The target is a DUF1653 domain-containing protein from Curtobacterium sp. MCSS17_008, possibly a single domain of it. Its binding site is built mainly from strands and loops, and mixes aromatic with basic side chains. The binder is a 126-residue nanobody.

Target sequence: MAPGRYRHFKGGEYEVVLVAKDVETEESVVVYQALYGERGHWVRSLEDFTSHVSRDGYEGPRFIRQH

Starting nanobody: EVQLVESGGGLVQPGGSLRLSCAASGRTFSLKRMAWFRQAPGQEREFVAGINLRYGRTLYADSVRGRFTNSRDNSKNTLYLQMNSLRAEDTAVYYCAADDKNGGPDMTAEFNYDYWGQGTLVTVSS

Co-folded model of the target and the binder:
């Protein structure tokens, strides 16, 4: 996945800073910053960040790349 | 589906206390966090307090820190907000919200929550 701007399907906008590996699990994690509120930094597994969502009438990526 | 019902609102004098309840029903085992928001007349809805249901970690808005306490019962079906040292500026409709953390990460952002109650009015008046 590419760094840059993403929008969560529920409406928040985020900047993906980097992708790192967890030393204990060896799984990739996405480091991203909210572009709203206190603009906090968050971590989520790469698998979850790039997952597909099918719920409440929405069908598509959990985080949508912005260009 | 999850339904949320708030109760415990009312009229109270400044310096007084109230305890709000939010009863959750339906598919409650999928919930990962719950929060209280409030909306005063003519203002936008604002975050008050939230709790991560798995770890019990709480977050409070600065305006209520030290005066309000989130808690829940062992069933995880009811969220409480103990409000002490109430002030006139605490007057608002208080809403309970819940999410399964499929939403965005920030507990303070209302658009990250799927389920909302209808609200309970708290009036702090001398």
């Amino acid at each position: 996945m590419a760094p840059g701007r993403y929008r969560h399907f529920k409406g928040g906008e985020y900047e993906v800073v980097l992708v790192a590996k967890d030393v204990e699990t060896e799984e990739s994690v996405v480091v991203y910053q909210a572009l709203y509120g206190e603009r906090g930094h968050w971590v989520r597994s790469l698998e979850d960040f790039t997952s597909h969502v099918s719920r409440d009438g929405y069908e598509g990526p959990r985080f949508i790349r912005q260009h | 589906e999850v339904q949320l019902v708030e109760s415990g609102g009312g009229l109270v004098q400044p310096g007084g206390s109230l305890r709000l309840s939010c009863a959750a029903s339906g598919r409650t085992f999928s919930l990962k966090r719950m929060a209280w928001f409030r909306q005063a007349p003519g203002q936008e809805r604002e975050f008050v307090a939230g709790i991560n249901l798995r770890y019990g970690r709480t977050l409070y808005a600065d305006s209520v820190r030290g005066r309000f306490t989130n808690s829940r019962d062992n069933s995880k079906n009811t969220l409480y907000l103990q409000m002490n040292s109430l002030r006139a500026e605490d007057t608002a409709v208080y809403y309970c919200a819940a999410d399964d953390k499929n939403g965005g990460p920030d507990m303070t952002a209302e658009f990250n929550y799927d389920y909302w109650g209808q609200g309970t009015l708290v009036t702090v008046s001398s």

All structures and binding outcomes here are computed predictions, not measurements. Numbering runs sequentially along each chain and follows no antibody scheme.

The starting binder engages through CDR3. Its D99, D100 and D114 form salt bridges with target K10, R55 or both, while P105, D106, A109 and F111 lie against the target's aromatic patch. Each variant is made from the parent, the best design so far, and mutations are in CDR3 unless noted.

The first variant changes D to W at position 99, D to V at 100, A to G at 109 and F to Y at 111, and predicted engagement falls sharply. No reliable complex emerges. Losing the aspartates that pair with target K10 and R55 may contribute.

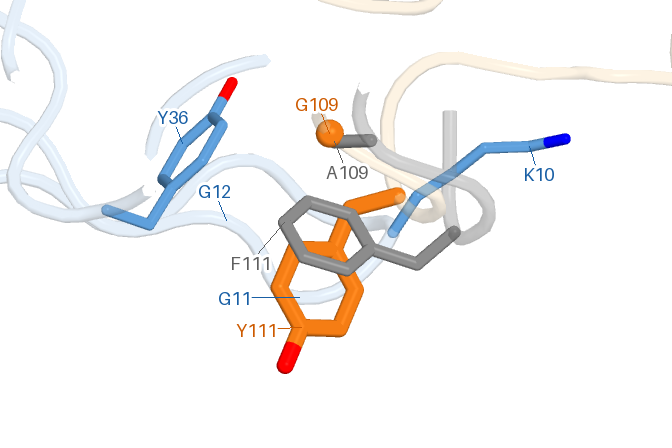
F to Y at 111 and A to G at 109 near target K10, G12 and Y36, with old side chains gray, new ones orange and target residues blue. In every panel, a dashed line is a polar contact in that particular model; the text follows the consensus of the predictions, so the two can differ.

Changing K to R at position 101, D to L at 106, A to I at 109 and D to I at 114 greatly weakens the modelled association. The placement is uncertain, but isoleucine cannot replace the salt bridges from D114 to target K10 and R55.

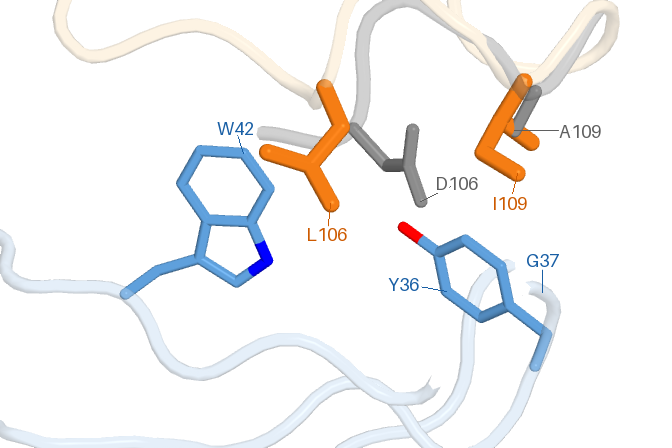
D to L at 106 and A to I at 109, superimposed on the parent's pose beside target Y36, G37 and W42.

With D to Q at position 100 and A to G at 109, predicted binding is severely impaired, and the binder finds no dependable orientation. The pair removes a charge facing target R55 and a methyl group resting on target Y36, and either could matter.

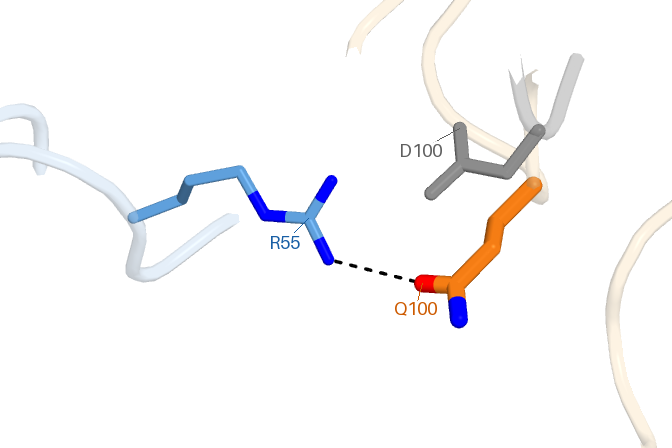
D to Q at 100 beside target R55.

Carrying N to K at position 102 and D to K at 106, the binder is expected to bind far less well. It cannot be placed reliably. N102 sat against target R55 and hydrogen-bonded to R62, so a lysine there is plausibly repelled.

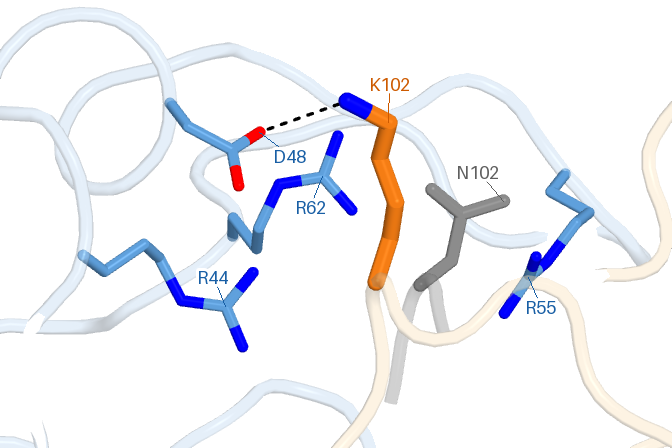
N to K at 102 among target R44, D48, R55 and R62.

The effect of A to R at position 109 and N to P at 112 is a large drop in computed engagement, with no trustworthy complex. Arginine may crowd target Y36, where alanine fitted, and proline may distort the loop where asparagine only grazed the target.

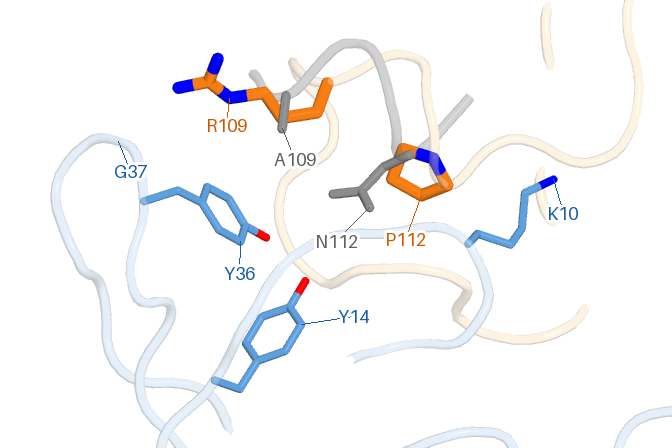
N to P at 112 and A to R at 109 near target K10, Y14 and Y36.

Mutating K to T at position 101, G to L at 104, A to V at 109 and D to P at 114 weakens the predicted association drastically. The pose is unresolved. Added bulk near target H8, Y14 and R44, which G104 skimmed, is one suspect, and losing the D114 charge is another.

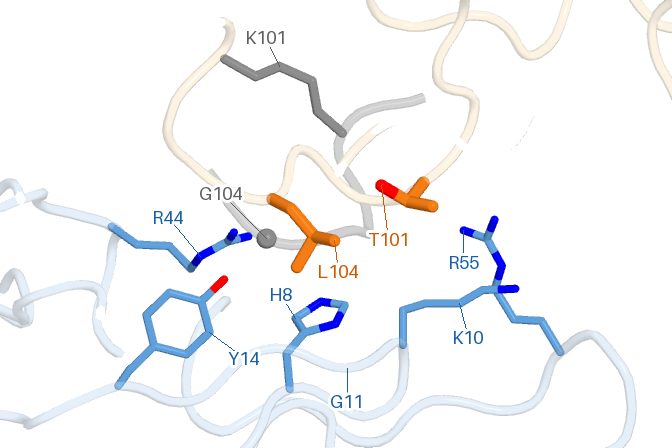
G to L at 104 and K to T at 101 near target H8, Y14, R44 and R55.

Under S to N at position 30 in CDR1, D to E at 99, D to G at 106 and M to I at 107, modelled binding is badly impaired, again without a credible pose. S30 and M107 had no lasting contacts, so the cause may be disturbed pairing of residue 99 with target K10, or lost packing of D106 against target Y36 and W42.

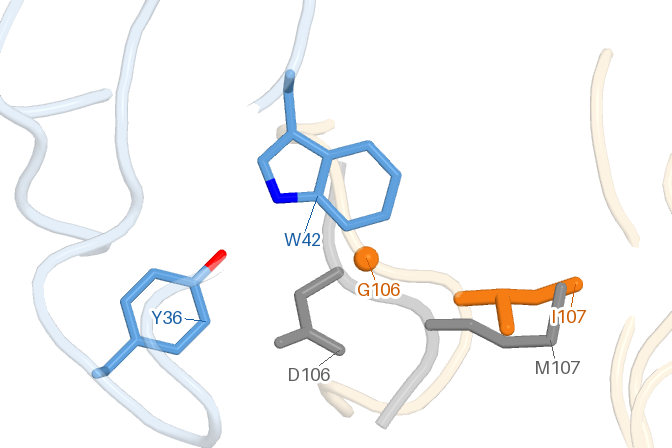
D to G at 106 and M to I at 107, with target Y36 and W42.

With E to D at position 110 and Y to L at 113, the binder improves in predicted binding and replaces the starting design as parent. The contacts do not explain why. Residue 110 stays off the target, residue 113 still just brushes target K10, and backbone hydrogen bonds from N102 to target H8 and G103 to target R44 actually disappear.

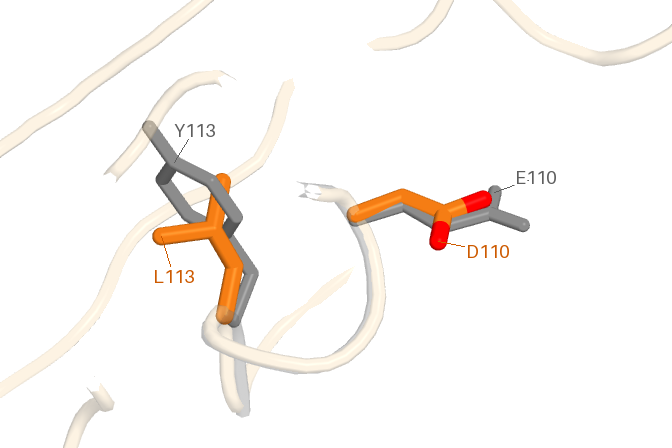
Y to L at 113 and E to D at 110, with no target residue near enough to draw.

Changing M to I at position 107 and L back to Y at 113 reduces predicted engagement, so the parent stays. Neither new side chain holds a contact, and N102 regains its bond to target H8, leaving the decline unexplained.

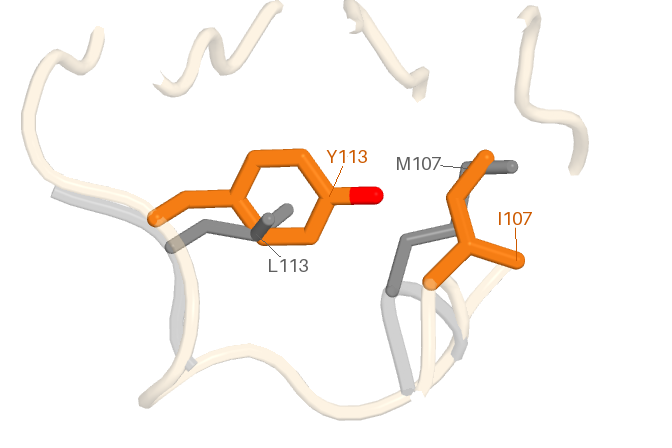
L to Y at 113 and M to I at 107, with no target residue in drawing range.

Together, K to E at position 101, P to Y at 105, N to E at 112 and L to Q at 113 greatly weaken the computed association. P105 nestled against target Y14, Y32 and W42, whereas the tyrosine turns to target R44. E112 adds hydrogen bonds to target K10 and Y14, but binder Y115 loses its bond to target R55. The new polar contacts may be poor compensation for the proline's aromatic packing.

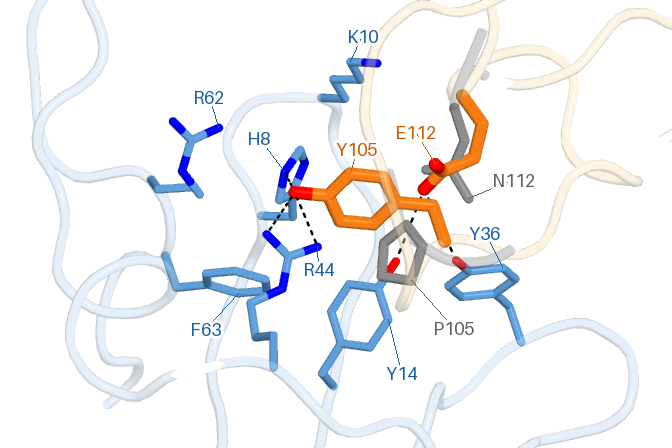
P to Y at 105 and N to E at 112 near target K10, Y14, Y36 and R44.

With K to L at position 32 and R to H at 33, both in CDR1, plus D to T at 100 and N to D at 102, predicted binding is improved, and all four carry forward. T100 gives up the salt bridge to target R55, but D102 now pairs with both R55 and R62, and the backbone at K101 and G103 bonds to target R44. The acid seems better placed at 102, which could explain why D100 is dispensable here. The CDR1 residues make no steady contact, though they could contribute indirectly.

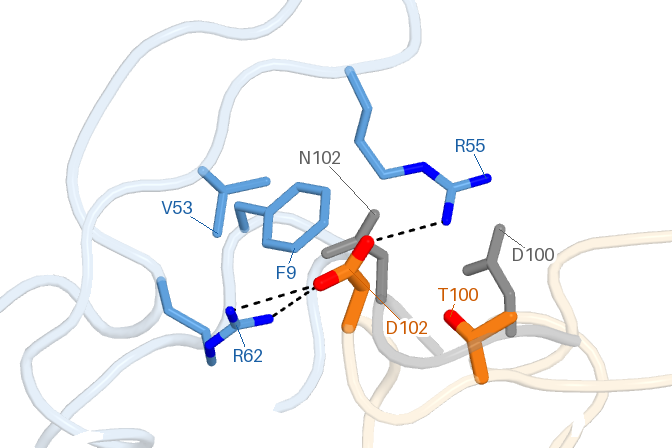
N to D at 102 and D to T at 100 beside target F9, V53, R55 and R62.

Carrying G to R at position 104 and Y to N at 115, the binder is far poorer in modelled binding. The arginine gains contacts with target H8, K10, G11 and Y14, while residue 115 loses its light touch on target R55. Meanwhile D106 slips off target Y36 and F111 off target G12, suggesting that the loop shifts to fit the larger side chain.

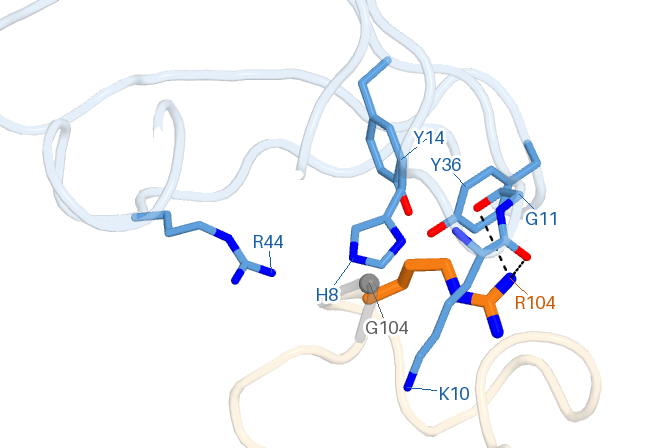
G to R at 104 among target H8, K10, G11 and Y14.

Mutating D to L at position 99 and M to I at 107 improves predicted engagement, giving a new parent. D99 has by now lost its original salt bridge to target K10, and neither position holds a contact before or after, so the interface offers no explanation. I107 also appeared in poorer variants and cannot be credited alone.

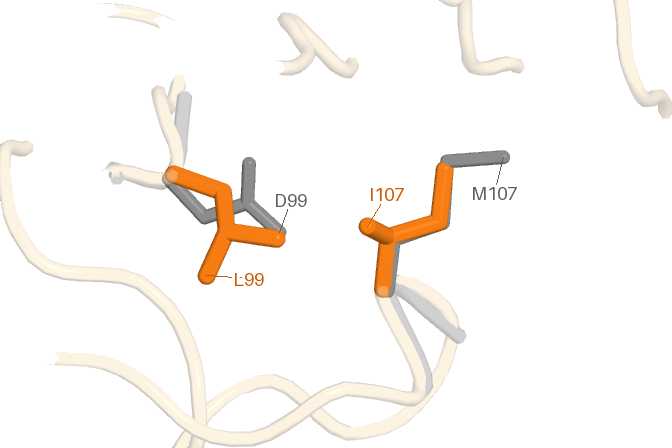
D to L at 99 and M to I at 107, with no target residue close enough to show.

Changing D to V at position 102 and F to P at 111 sharply weakens the expected association and leaves no convincing complex. Valine cannot pair with target R55 and R62, and proline probably cannot cover target G12 and Y36 as phenylalanine did.

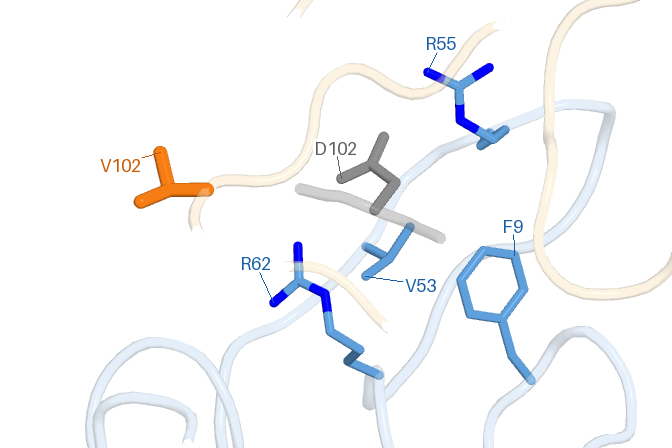
D to V at 102, superimposed on the parent's pose near target F9, V53, R55 and R62.

Under D to G at position 102 and G to S at 104, predicted binding is severely impaired. The geometry is uncertain, but the acid facing the target's arginines is again gone, and serine may crowd the turn near target H8 and Y14.

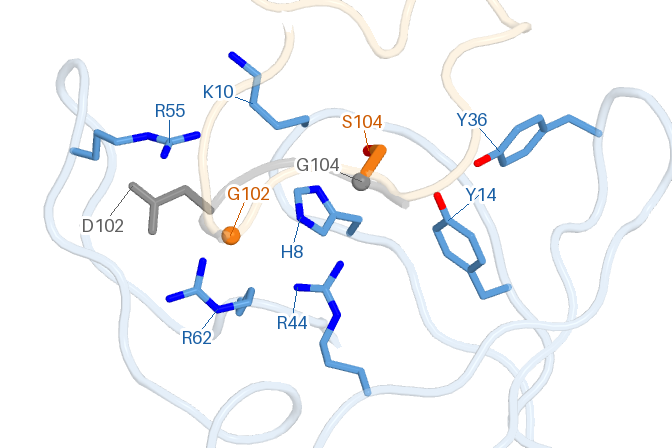
D to G at 102 and G to S at 104 near target H8, Y14, R55 and R62.

With G to L at position 104 and Y to F at 115, the binder is predicted to bind far worse and has no settled pose. In this parent Y115 rests against target R55 and hydrogen-bonds to it. Removing its hydroxyl could break that bond, while leucine adds bulk where glycine had none.

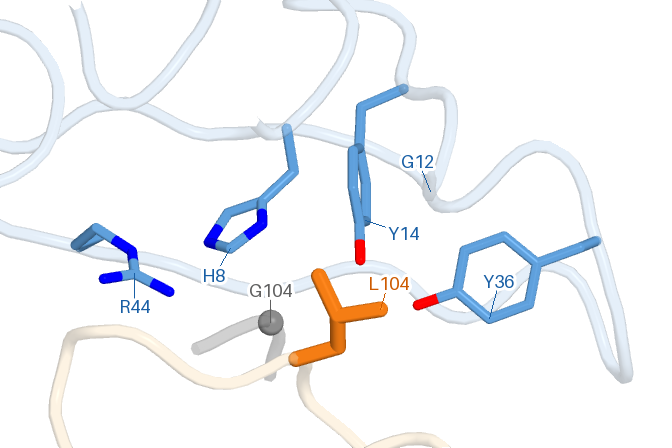
G to L at 104 among target H8, G12, Y14, Y36 and R44.

The effect of F to V at position 111 and L to M at 113 is reduced engagement in the model. M113 gains a backbone hydrogen bond to target K10, but V111 only grazes that lysine and leaves target G12 and Y36. Valine is probably too short to stand in for the ring.

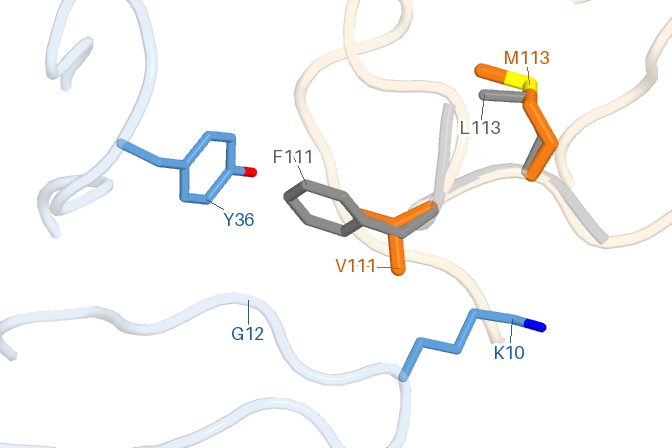
F to V at 111 and L to M at 113 beside target K10, G12 and Y36.

Changing G to T at position 103, A to Y at 109, F to T at 111 and D to E at 114 greatly weakens the predicted association, with no reliable structure to inspect. Every replaced residue made contact: G103 through its backbone with target H8 and R44, A109 and F111 with target Y36, and D114 with target K10 and R55. Their effects cannot be separated.

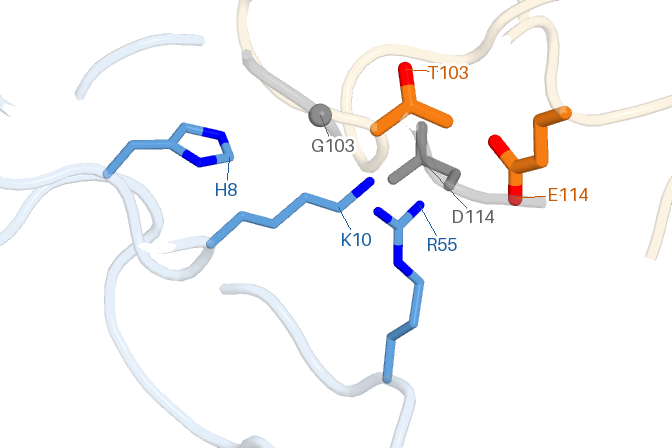
G to T at 103 and D to E at 114 near target H8, K10 and R55.

The best design is therefore the parent that carries L32, H33, L99, T100, D102, I107, D110 and L113. Its predicted binding is far better than that of the start, and its interface is modelled with confidence.

Final nanobody: EVQLVESGGGLVQPGGSLRLSCAASGRTFSLLHMAWFRQAPGQEREFVAGINLRYGRTLYADSVRGRFTNSRDNSKNTLYLQMNSLRAEDTAVYYCAALTKDGGPDITADFNLDYWGQGTLVTVSS

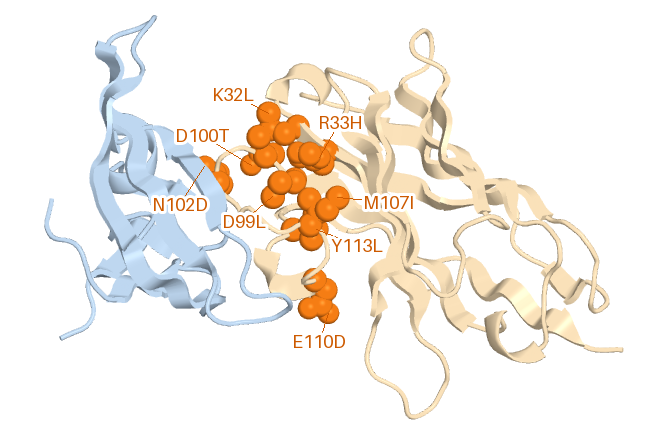
The final complex, with the target pale blue, the binder pale orange and side chains that differ from the start as orange spheres.

The predictions favor a CDR3 that meets the target's basic residues with well-placed acids: D102 for target R55 and R62, and D114 for target K10 and R55. Placement seems to count for more than total charge, since the acids at 99 and 100 both go in improved variants. Binder Y115 adds a ring and a hydrogen bond at target R55, while K101 pairs with target D48 and bonds through its backbone to R44 and R62.

Against the aromatic patch, the models favor a compact proline at 105 on target Y14, Y32 and W42, with D106 against Y36 and W42. A small A109, an aromatic F111 and a hydrogen-bonding N112 complete the surroundings of target Y36. Glycines at 103 and 104 appear to let the backbone approach target H8 and R44.

The predictions disfavor side chains at those glycines, bulk at 105 or 109, loss of the ring at 111, and replacing the aspartate at 102 or 114. Every variant combines mutations, so each of these preferences remains an inference.